The binder covers a patch of the bacterial bifunctional nitric oxide dioxygenase/dihydropteridine reductase 2 where an exposed strand lies beside helices bearing nonpolar and acidic side chains. All structures and outcomes here are computed, with each change in binding reflecting how a predictive model rates the interface.

Target sequence: MDDTVELFPPSGEFVLIEGSKPLVLISGGVGITPTLAMAEAALQAGGRHVVFIHYARNAGAQAFQAVIDDWRERYAQFAAHVVYSEATAGDVPANTVTGLASTEHLQQWLPEDTDVEAYFLGPKPFMVFMKRALHELGVPDGQSHYEFFGPAEALA

The starting design is a 63-residue minibinder: RFYLYRLRVSSKSRFFAPVVIAEDEESFRKALRILRRLARRYGLPRIYRGRVDGYWLALAQRA

A model of the two together, with the target as the first chain:
Amino acid sequence: MDDTVELFPPSGEFVLIEGSKPLVLISGGVGITPTLAMAEAALQAGGRHVVFIHYARNAGAQAFQAVIDDWRERYAQFAAHVVYSEATAGDVPANTVTGLASTEHLQQWLPEDTDVEAYFLGPKPFMVFMKRALHELGVPDGQSHYEFFGPAEALA
Amino acid sequence: RFYLYRLRVSSKSRFFAPVVIAEDEESFRKALRILRRLARRYGLPRIYRGRVDGYWLALAQRA
């Protein structure tokens, strides 16, 4: 049994692109961890809107809740949206909705001008969906970044 | 088992954020020791830890 696996993005292309364009960070499951790191770097650099969207089954399956709440208070340019797939609509915190990943979420939460830098990480079906949805909404393909991270992607 | 990433968080520099995803507590303790050494070596004092879906998570970042 292998107790250690070191992973890097295969090409090094999954790197936060600096600039002033809005940054859209979308994650499922353990994908929250790399996207959180990117969000903090962007928030500390300042000068751009950061939209953070995270999908989890429920509150018990969501990491870093306190960090996200803190950033909502500290950074006016930070907007975070959390979606639970296994929760009753009336039983979720403010700024949390229920349901599955959908294009309607992206239409609602992304800027109307889709000239943004988008990053998405999660399980493979989630990644396939997000790639298609961002393309259909008009995010330029060269500004839509993804990588397969962690065990949720069935790493060998 | 655990996974360790060196995530580049700036295209203009060699800075990175070490990210850990571990499948159990024992693996997480091993991975966290490595992450803390990287944090000290590269000046990454912001350490966040979390859990999701039975996984143990950590990352280190610049102040």
């Amino acid at each position: 049994m292998d107790d250690t696996v070191e992973l890097f993005p295969p090409s090094g292309e999954f790197v936060l692109i600096e600039g002033s364009k809005p940054l859209v960070l979308i994650s499922g499951g353990v994908g929250i961890t790399p996207t959180l790191a990117m969000a903090e770097a962007a928030l500390q650099a300042g000068g751009r809107h950061v939209v953070f969207i995270h999908y989890a089954r429920n509150a018990g399956a969501q990491a870093f809740q306190a960090v996200i709440d803190d950033w909502r208070e500290r950074y006016a340019q930070f907007a975070a949206h959390v979606v639970y797939s296994e929760a009753t609509a009336g039983d979720v915190p403010a700024n949390t909705v229920t349901g599955l990943a959908s294009t309607e979420h992206l239409q609602q939460w992304l800027p109307e001008d889709t000239d943004v830098e988008a990053y998405f990480l999660g399980p493979k079906p989630f990644m396939v969906f997000m790639k298609r949805a961002l393309h259909e909404l008009g995010v330029p393909d060269g500004q839509s970044h993804y990588e397969f991270f962690g065990p949720a992607e069935a790493l060998a | 088992r655990f996974y360790l990433y060196r995530l580049r968080v700036s295209s203009k520099s060699r800075f990175f954020a070490p990210v850990v995803i571990a499948e159990d507590e024992e693996s997480f303790r091993k991975a966290l020791r490595i992450l803390r050494r990287l944090a000290r070596r590269y000046g990454l004092p912001r350490i966040y830890r979390g859990r999701v879906d039975g996984y143990w998570l950590a990352l280190a970042q610049r102040a």

Each variant is made from the incumbent, the best design so far, and compared with it. Residues belong to the binder unless marked as the target's.

Problem: Y3, in the first strand, touches target V5, P151 and L155, while R46, in the third, forms a salt bridge with target E40 near target R74. What does Y3K+R46K do?

Solution: The pair is predicted to impair binding and is dropped. No reliable pose emerges. Lysine keeps the charge at 46, so losing the ring at 3 is a plausible cause, though the swaps are not separated.

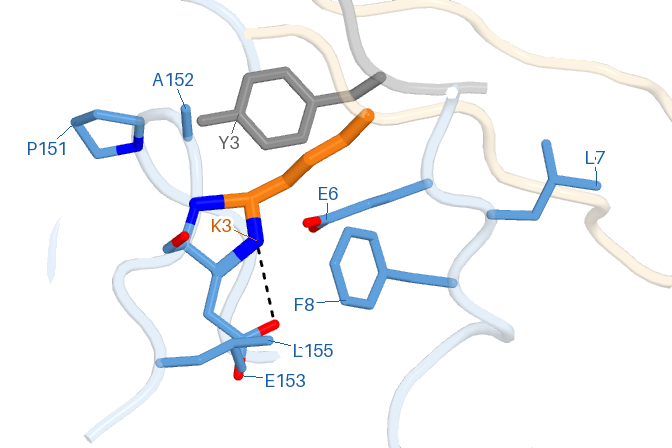
Y3K near target L7, P151 and L155, with the old side chain gray, the new one orange and target residues blue. In every panel, a dashed line is a polar contact in that particular model; the description keeps to bonds found in a majority of the models.

Problem: Y48, in the third strand, hydrogen-bonds to target E40 and rests against target F64 and V67. How does Y48D fare?

Solution: It is predicted to be harmless, but with no gain the incumbent stays. Aspartate still touches target F64 and V67 and loses target E40, suggesting that this hydrogen bond is dispensable.

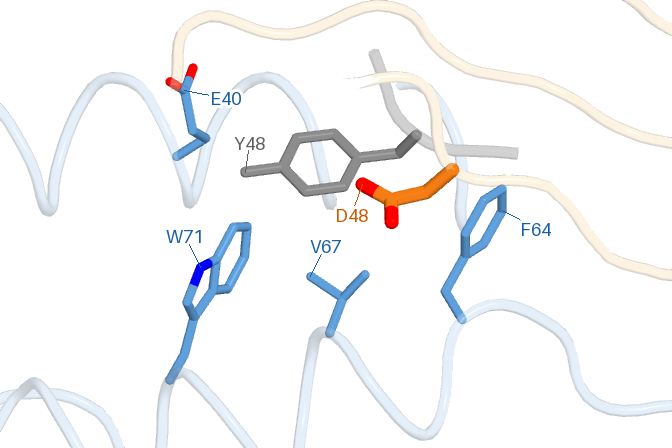
Y48D with target E40, F64 and V67.

Problem: F2 pairs its backbone with target D3 and V5 and touches target T4. V52, in the third strand, contacts target V30 and A61. What follows from F2R+V52N?

Solution: The variant scores level with the incumbent and is not kept. R2 bonds to the backbone of target D2, while N52 touches target G29 and V30 and bonds to the backbone of target A61. New polar contacts may offset those lost.

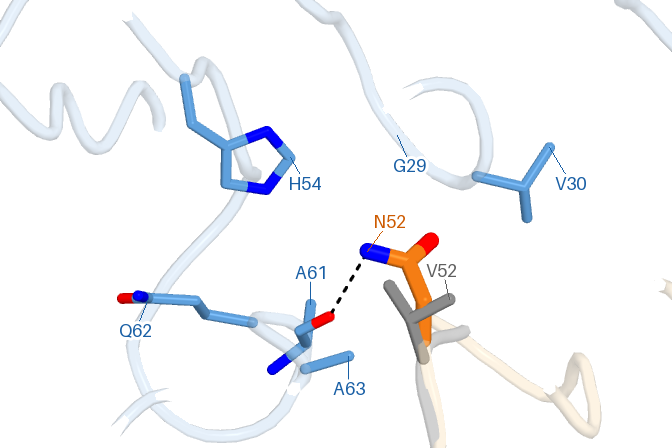
V52N with target G29, V30 and A61.

Problem: R46 and Y48 both reach target E40, by salt bridge and hydrogen bond respectively. What about R46Q+Y48R?

Solution: Predicted binding is about unchanged, so the starting design remains. Q46 has no lasting contact, while R48 bridges to target E40 and touches target V67. The salt bridge seems simply to have changed hands.

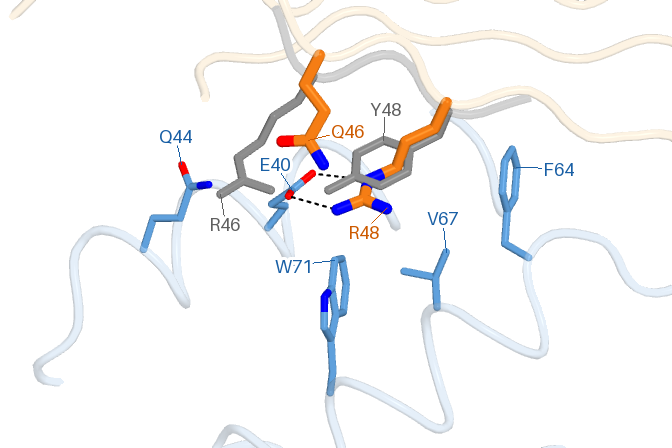
R46Q+Y48R with target E40, F64 and V67.

Problem: L59, in the fourth strand, lies against target helix residues T33, L36 and A37. Does L59M matter?

Solution: It is expected neither to help nor to hurt, and is set aside. Methionine retains only target T33, but V9 gains backbone pairing with target L16, which may compensate.

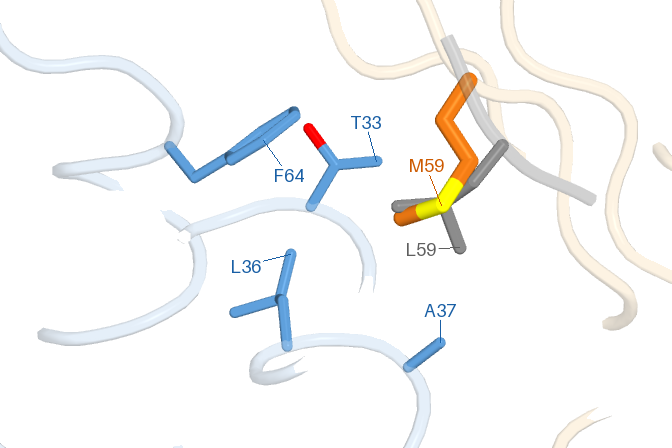
L59M with target T33, L36 and A37.

Problem: V9, at the end of the first strand, touches target A41. What happens with V9S?

Solution: The swap is predicted to improve binding and enters the incumbent. Serine hydrogen-bonds to target E18 and the pose shifts, with R6 pairing its backbone with target F14 and Y5 meeting target S11 and G12. A small polar residue probably lets this strand settle along the target's strand.

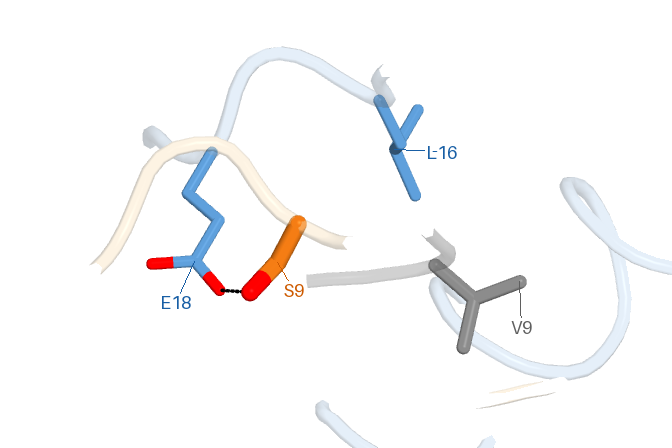
V9S with target L16 and E18, the old binder laid onto the new pose.

Problem: Y3 now touches target G150 and P151. Q61, in the fourth strand, bonds to the backbone of target A37 and contacts target E40. How does Y3W+Q61L compare?

Solution: It scores far above the incumbent, and both swaps are carried forward. W3 adds target S11 to its contacts, and L61 nestles against target A37, E40 and W71, although R46 loses its salt bridge. A broader ring and a nonpolar neighbour for target W71 could each bury more surface, so neither gets sole credit.

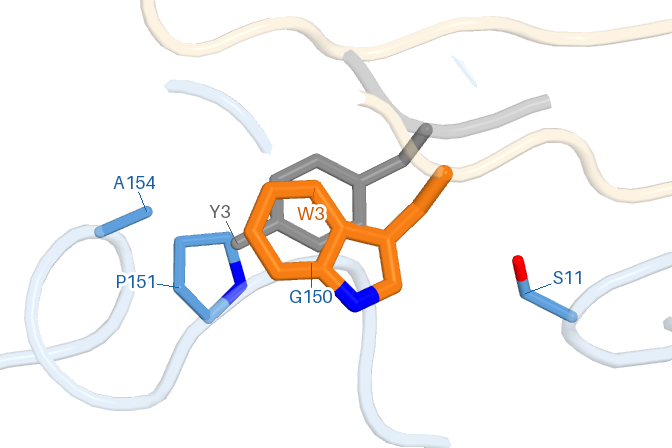
Y3W with target S11, G150 and P151.

Problem: Y48 rests on target F64 and V67, and A58, in the fourth strand, grazes target T33. What comes of Y48F+A58Q?

Solution: The pair is predicted to be very harmful and is discarded. Both positions keep their contacts, yet the pose shifts, and W3 and L4 lose target S11. Local contacts do not explain this. Earlier tolerance at 48 casts suspicion on the bulkier Q58, but those variants preceded the change of pose.

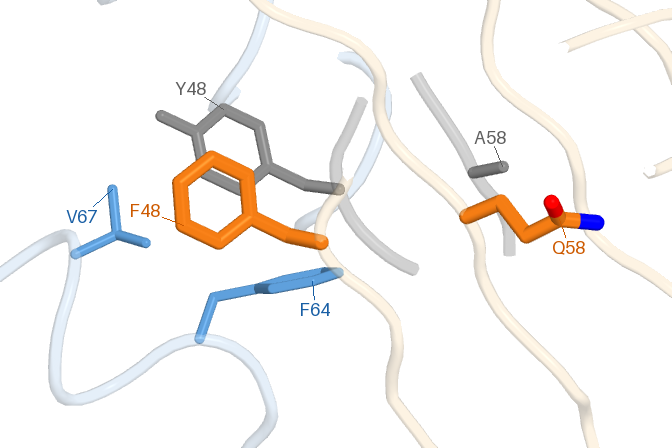
Y48F+A58Q with target F64 and V67.

Problem: R6, in the first strand, pairs its backbone with target G12 and F14, touches target P10 and forms a salt bridge with target E13. What is the effect of R6F?

Solution: This swap is expected to hurt badly and is rejected. Phenylalanine only brushes target F8 and P10, and both salt bridge and backbone pairing vanish as the pose moves. Arginine's reach and charge may help hold the strands in register.

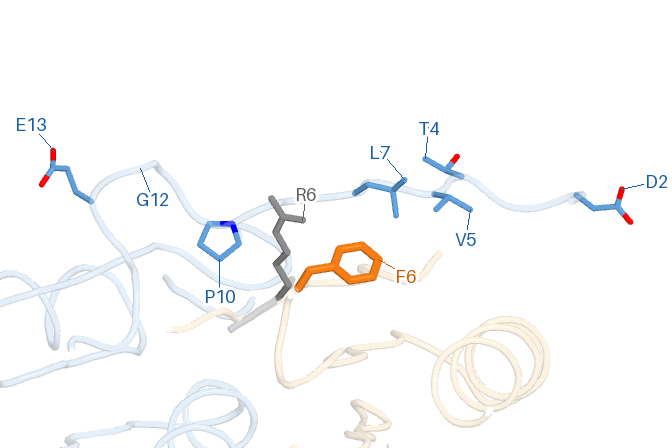
R6F with target P10, G12 and E13.

Problem: R49, in the third strand, makes only glancing contact with target F64. What does reversing its charge with R49E do?

Solution: The reversal is predicted to be harmless, and the incumbent stands. Glutamate is just as peripheral, which probably explains why charge matters little here.

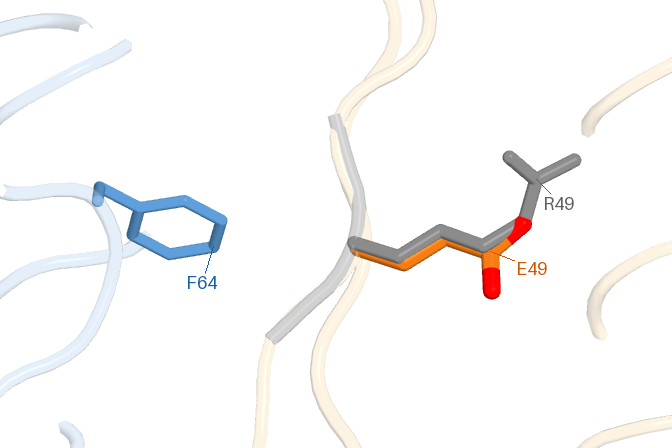
R49E with target F64.

Problem: Y5 touches target S11, G12, F14 and F149 and bonds to the backbone of target G150. R8 bridges to target E13 and pairs with target F14 and L16. How does Y5F+R8E perform?

Solution: It scores far below the incumbent and is dropped. In a shifted pose, F5 touches target L7 and F149, and E8 keeps only its pairing with target L16. The missing hydroxyl, repulsion from target E13, or both may be responsible.

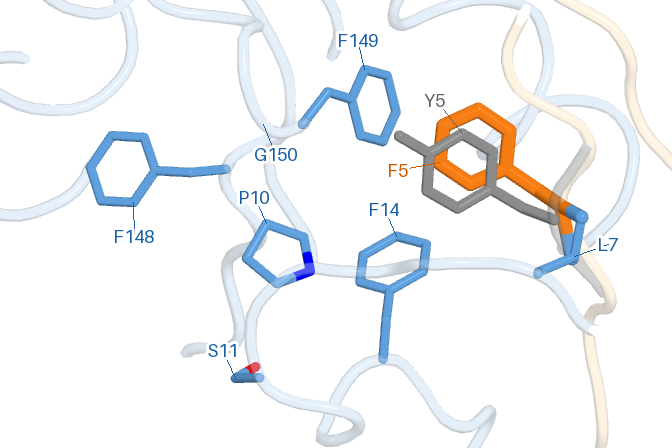
Y5F with target S11, F14, F149 and G150.

Problem: A17, in the second strand, is only just in contact with target A37. What does A17I bring?

Solution: It is predicted to impair binding and is not kept. Isoleucine reaches target A37 and A41, but L61 loses target A37 and Y55 loses target A154. The added bulk may prop the binder away from the helix.

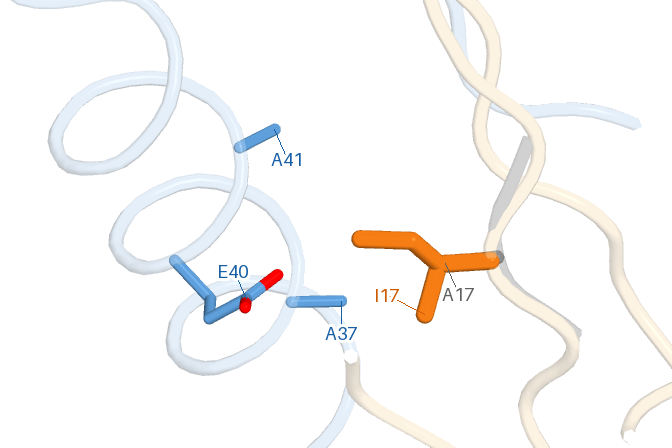
A17I with target A37, E40 and A41.

Problem: W3 lies against target S11, G150 and P151, while R6 pairs with the target's strand and bridges to target E13. What about W3L+R6T?

Solution: Predicted binding falls steeply, and the incumbent stays. The pose shifts, leaving L3 on target L155 and T6 skimming target L7, F8 and P9. As with R6F, removing arginine coincides with lost strand pairing, though the smaller residue at 3 may contribute.

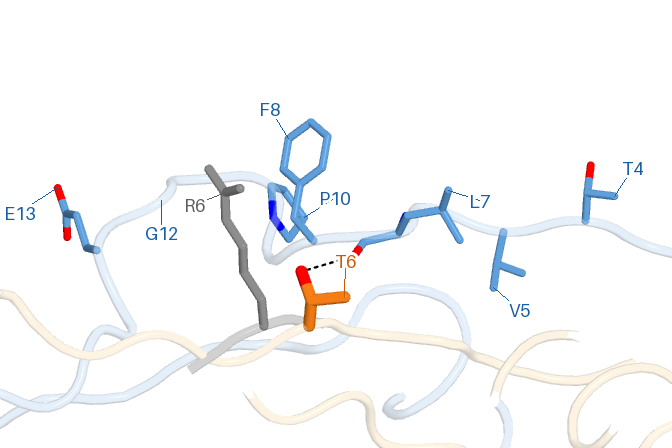
R6T with target L7, F8, P10 and E13.

Problem: S9 hydrogen-bonds to target E18, and L61 sits against target A37, E40 and W71. How does S9V+L61R fare?

Solution: The pair is expected to be very harmful and is discarded. The model finds no dependable pose. Valine undoes a helpful swap, and arginine puts a charge where leucine met target W71, so either could be at fault.

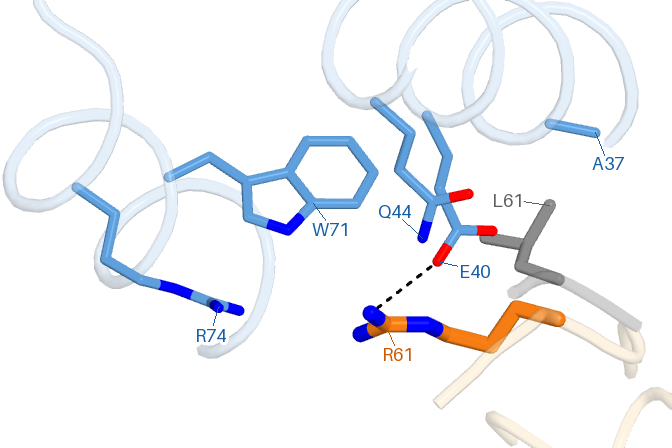
L61R with target E40, W71 and R74.

Problem: F2 now has no lasting target contact. S10, in a loop, touches target I17 and bonds to the backbone of target L16 and E18. What does F2Y+S10R do?

Solution: It is predicted to be helpful and becomes the incumbent. Y2 stays off the target, while R10 lies along target V15 and I17. K12 gains a salt bridge with target E13, and F16 meets target L16 and E18, although S9 loses its hydrogen bond. The contacts point to R10 rearranging the loop, but it is not tested alone.

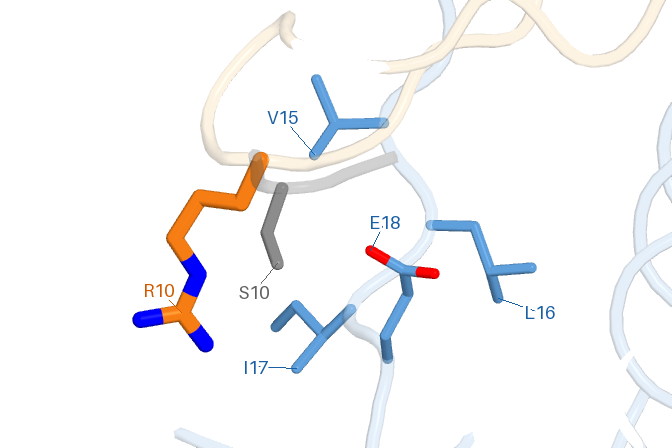
S10R with target V15, L16, I17 and E18.

Problem: The backbone of L4 bonds to target S11, and S9 now only grazes target V15, L16 and E18. What follows from L4T+S9V?

Solution: A large loss of binding is predicted, so neither swap is kept. T4 pairs with target S11 and G12, and V9 touches target L16 and E18. However, K12 and R14 lose their salt bridges to target E13 and E18. Valine may unsettle the loop, though T4 could share the blame.

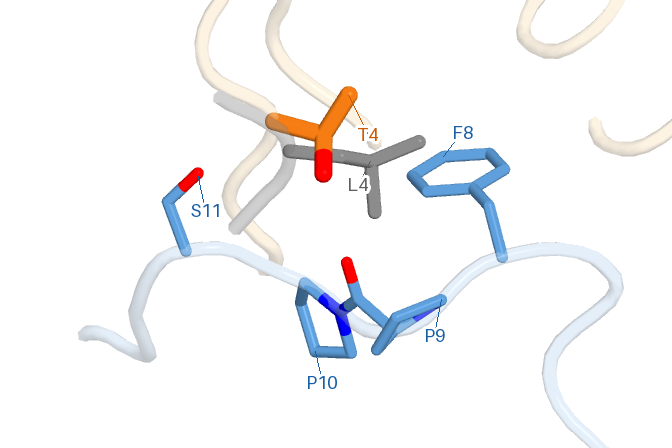
L4T with target F8, P10 and S11.

Problem: S9 lightly touches the target's strand, and L61 contacts target A37, E40 and W71. How does S9L+L61F compare?

Solution: It scores far below the incumbent and is rejected. F61 keeps the same neighbours, while L9 pairs with target L16 and reaches target A37. The pose shifts, taking W3 off target G150 and Y5 off target S11 and G12. This fits a preference for serine at 9, though the bulkier F61 may also matter.

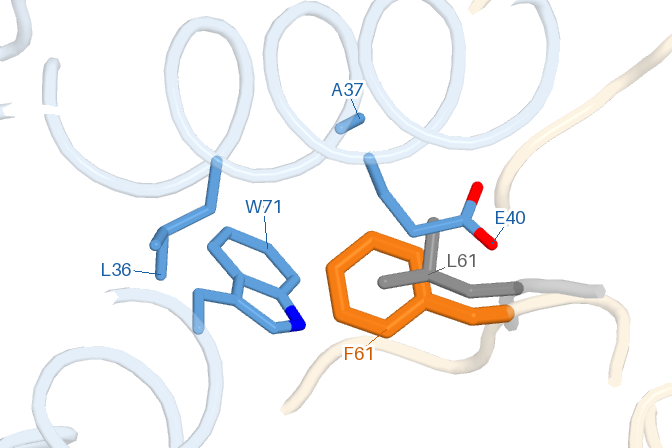
L61F with target L36, A37, E40 and W71.

The best design overall carries F2Y+Y3W+V9S+S10R+Q61L. It scores far above the start and has a confidently predicted interface.

Final sequence: RYWLYRLRSRSKSRFFAPVVIAEDEESFRKALRILRRLARRYGLPRIYRGRVDGYWLALALRA

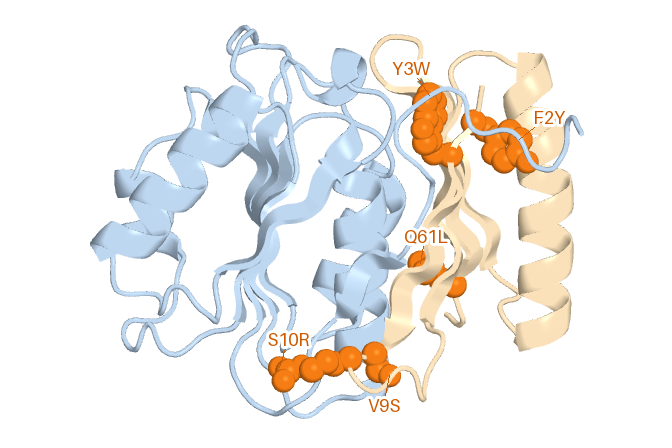
The whole final complex, with the target pale blue, the binder pale orange and side chains that differ from the start as orange spheres.

The predictions favor a binder whose first strand pairs, through positions 6 and 8, with target G12, F14 and L16. They favor arginine at 6, small polar serine at 9, and positive side chains at 8, 12 and 14 facing target E13 and E18. Though tested only in combinations, the preferred choices also include tryptophan at 3 against target G150 and P151, tyrosine at 5 bonding to target G150, arginine at 10 along target V15 and I17, and leucine at 61 beside target W71. Nonpolar V19, I21, L57 and L59 cover the patch formed by target V30, T33, F64 and F149.

The predictions weigh against replacing R6, putting valine or leucine at 9, and enlarging A17 to isoleucine. Paired swaps also advise caution with a negative charge at 8, a smaller residue at 3, or extra bulk at 58 or 61. Above all, they favor preserving the alignment of the first strand, since several variants that gain a local contact but disturb that alignment are expected to bind much less well.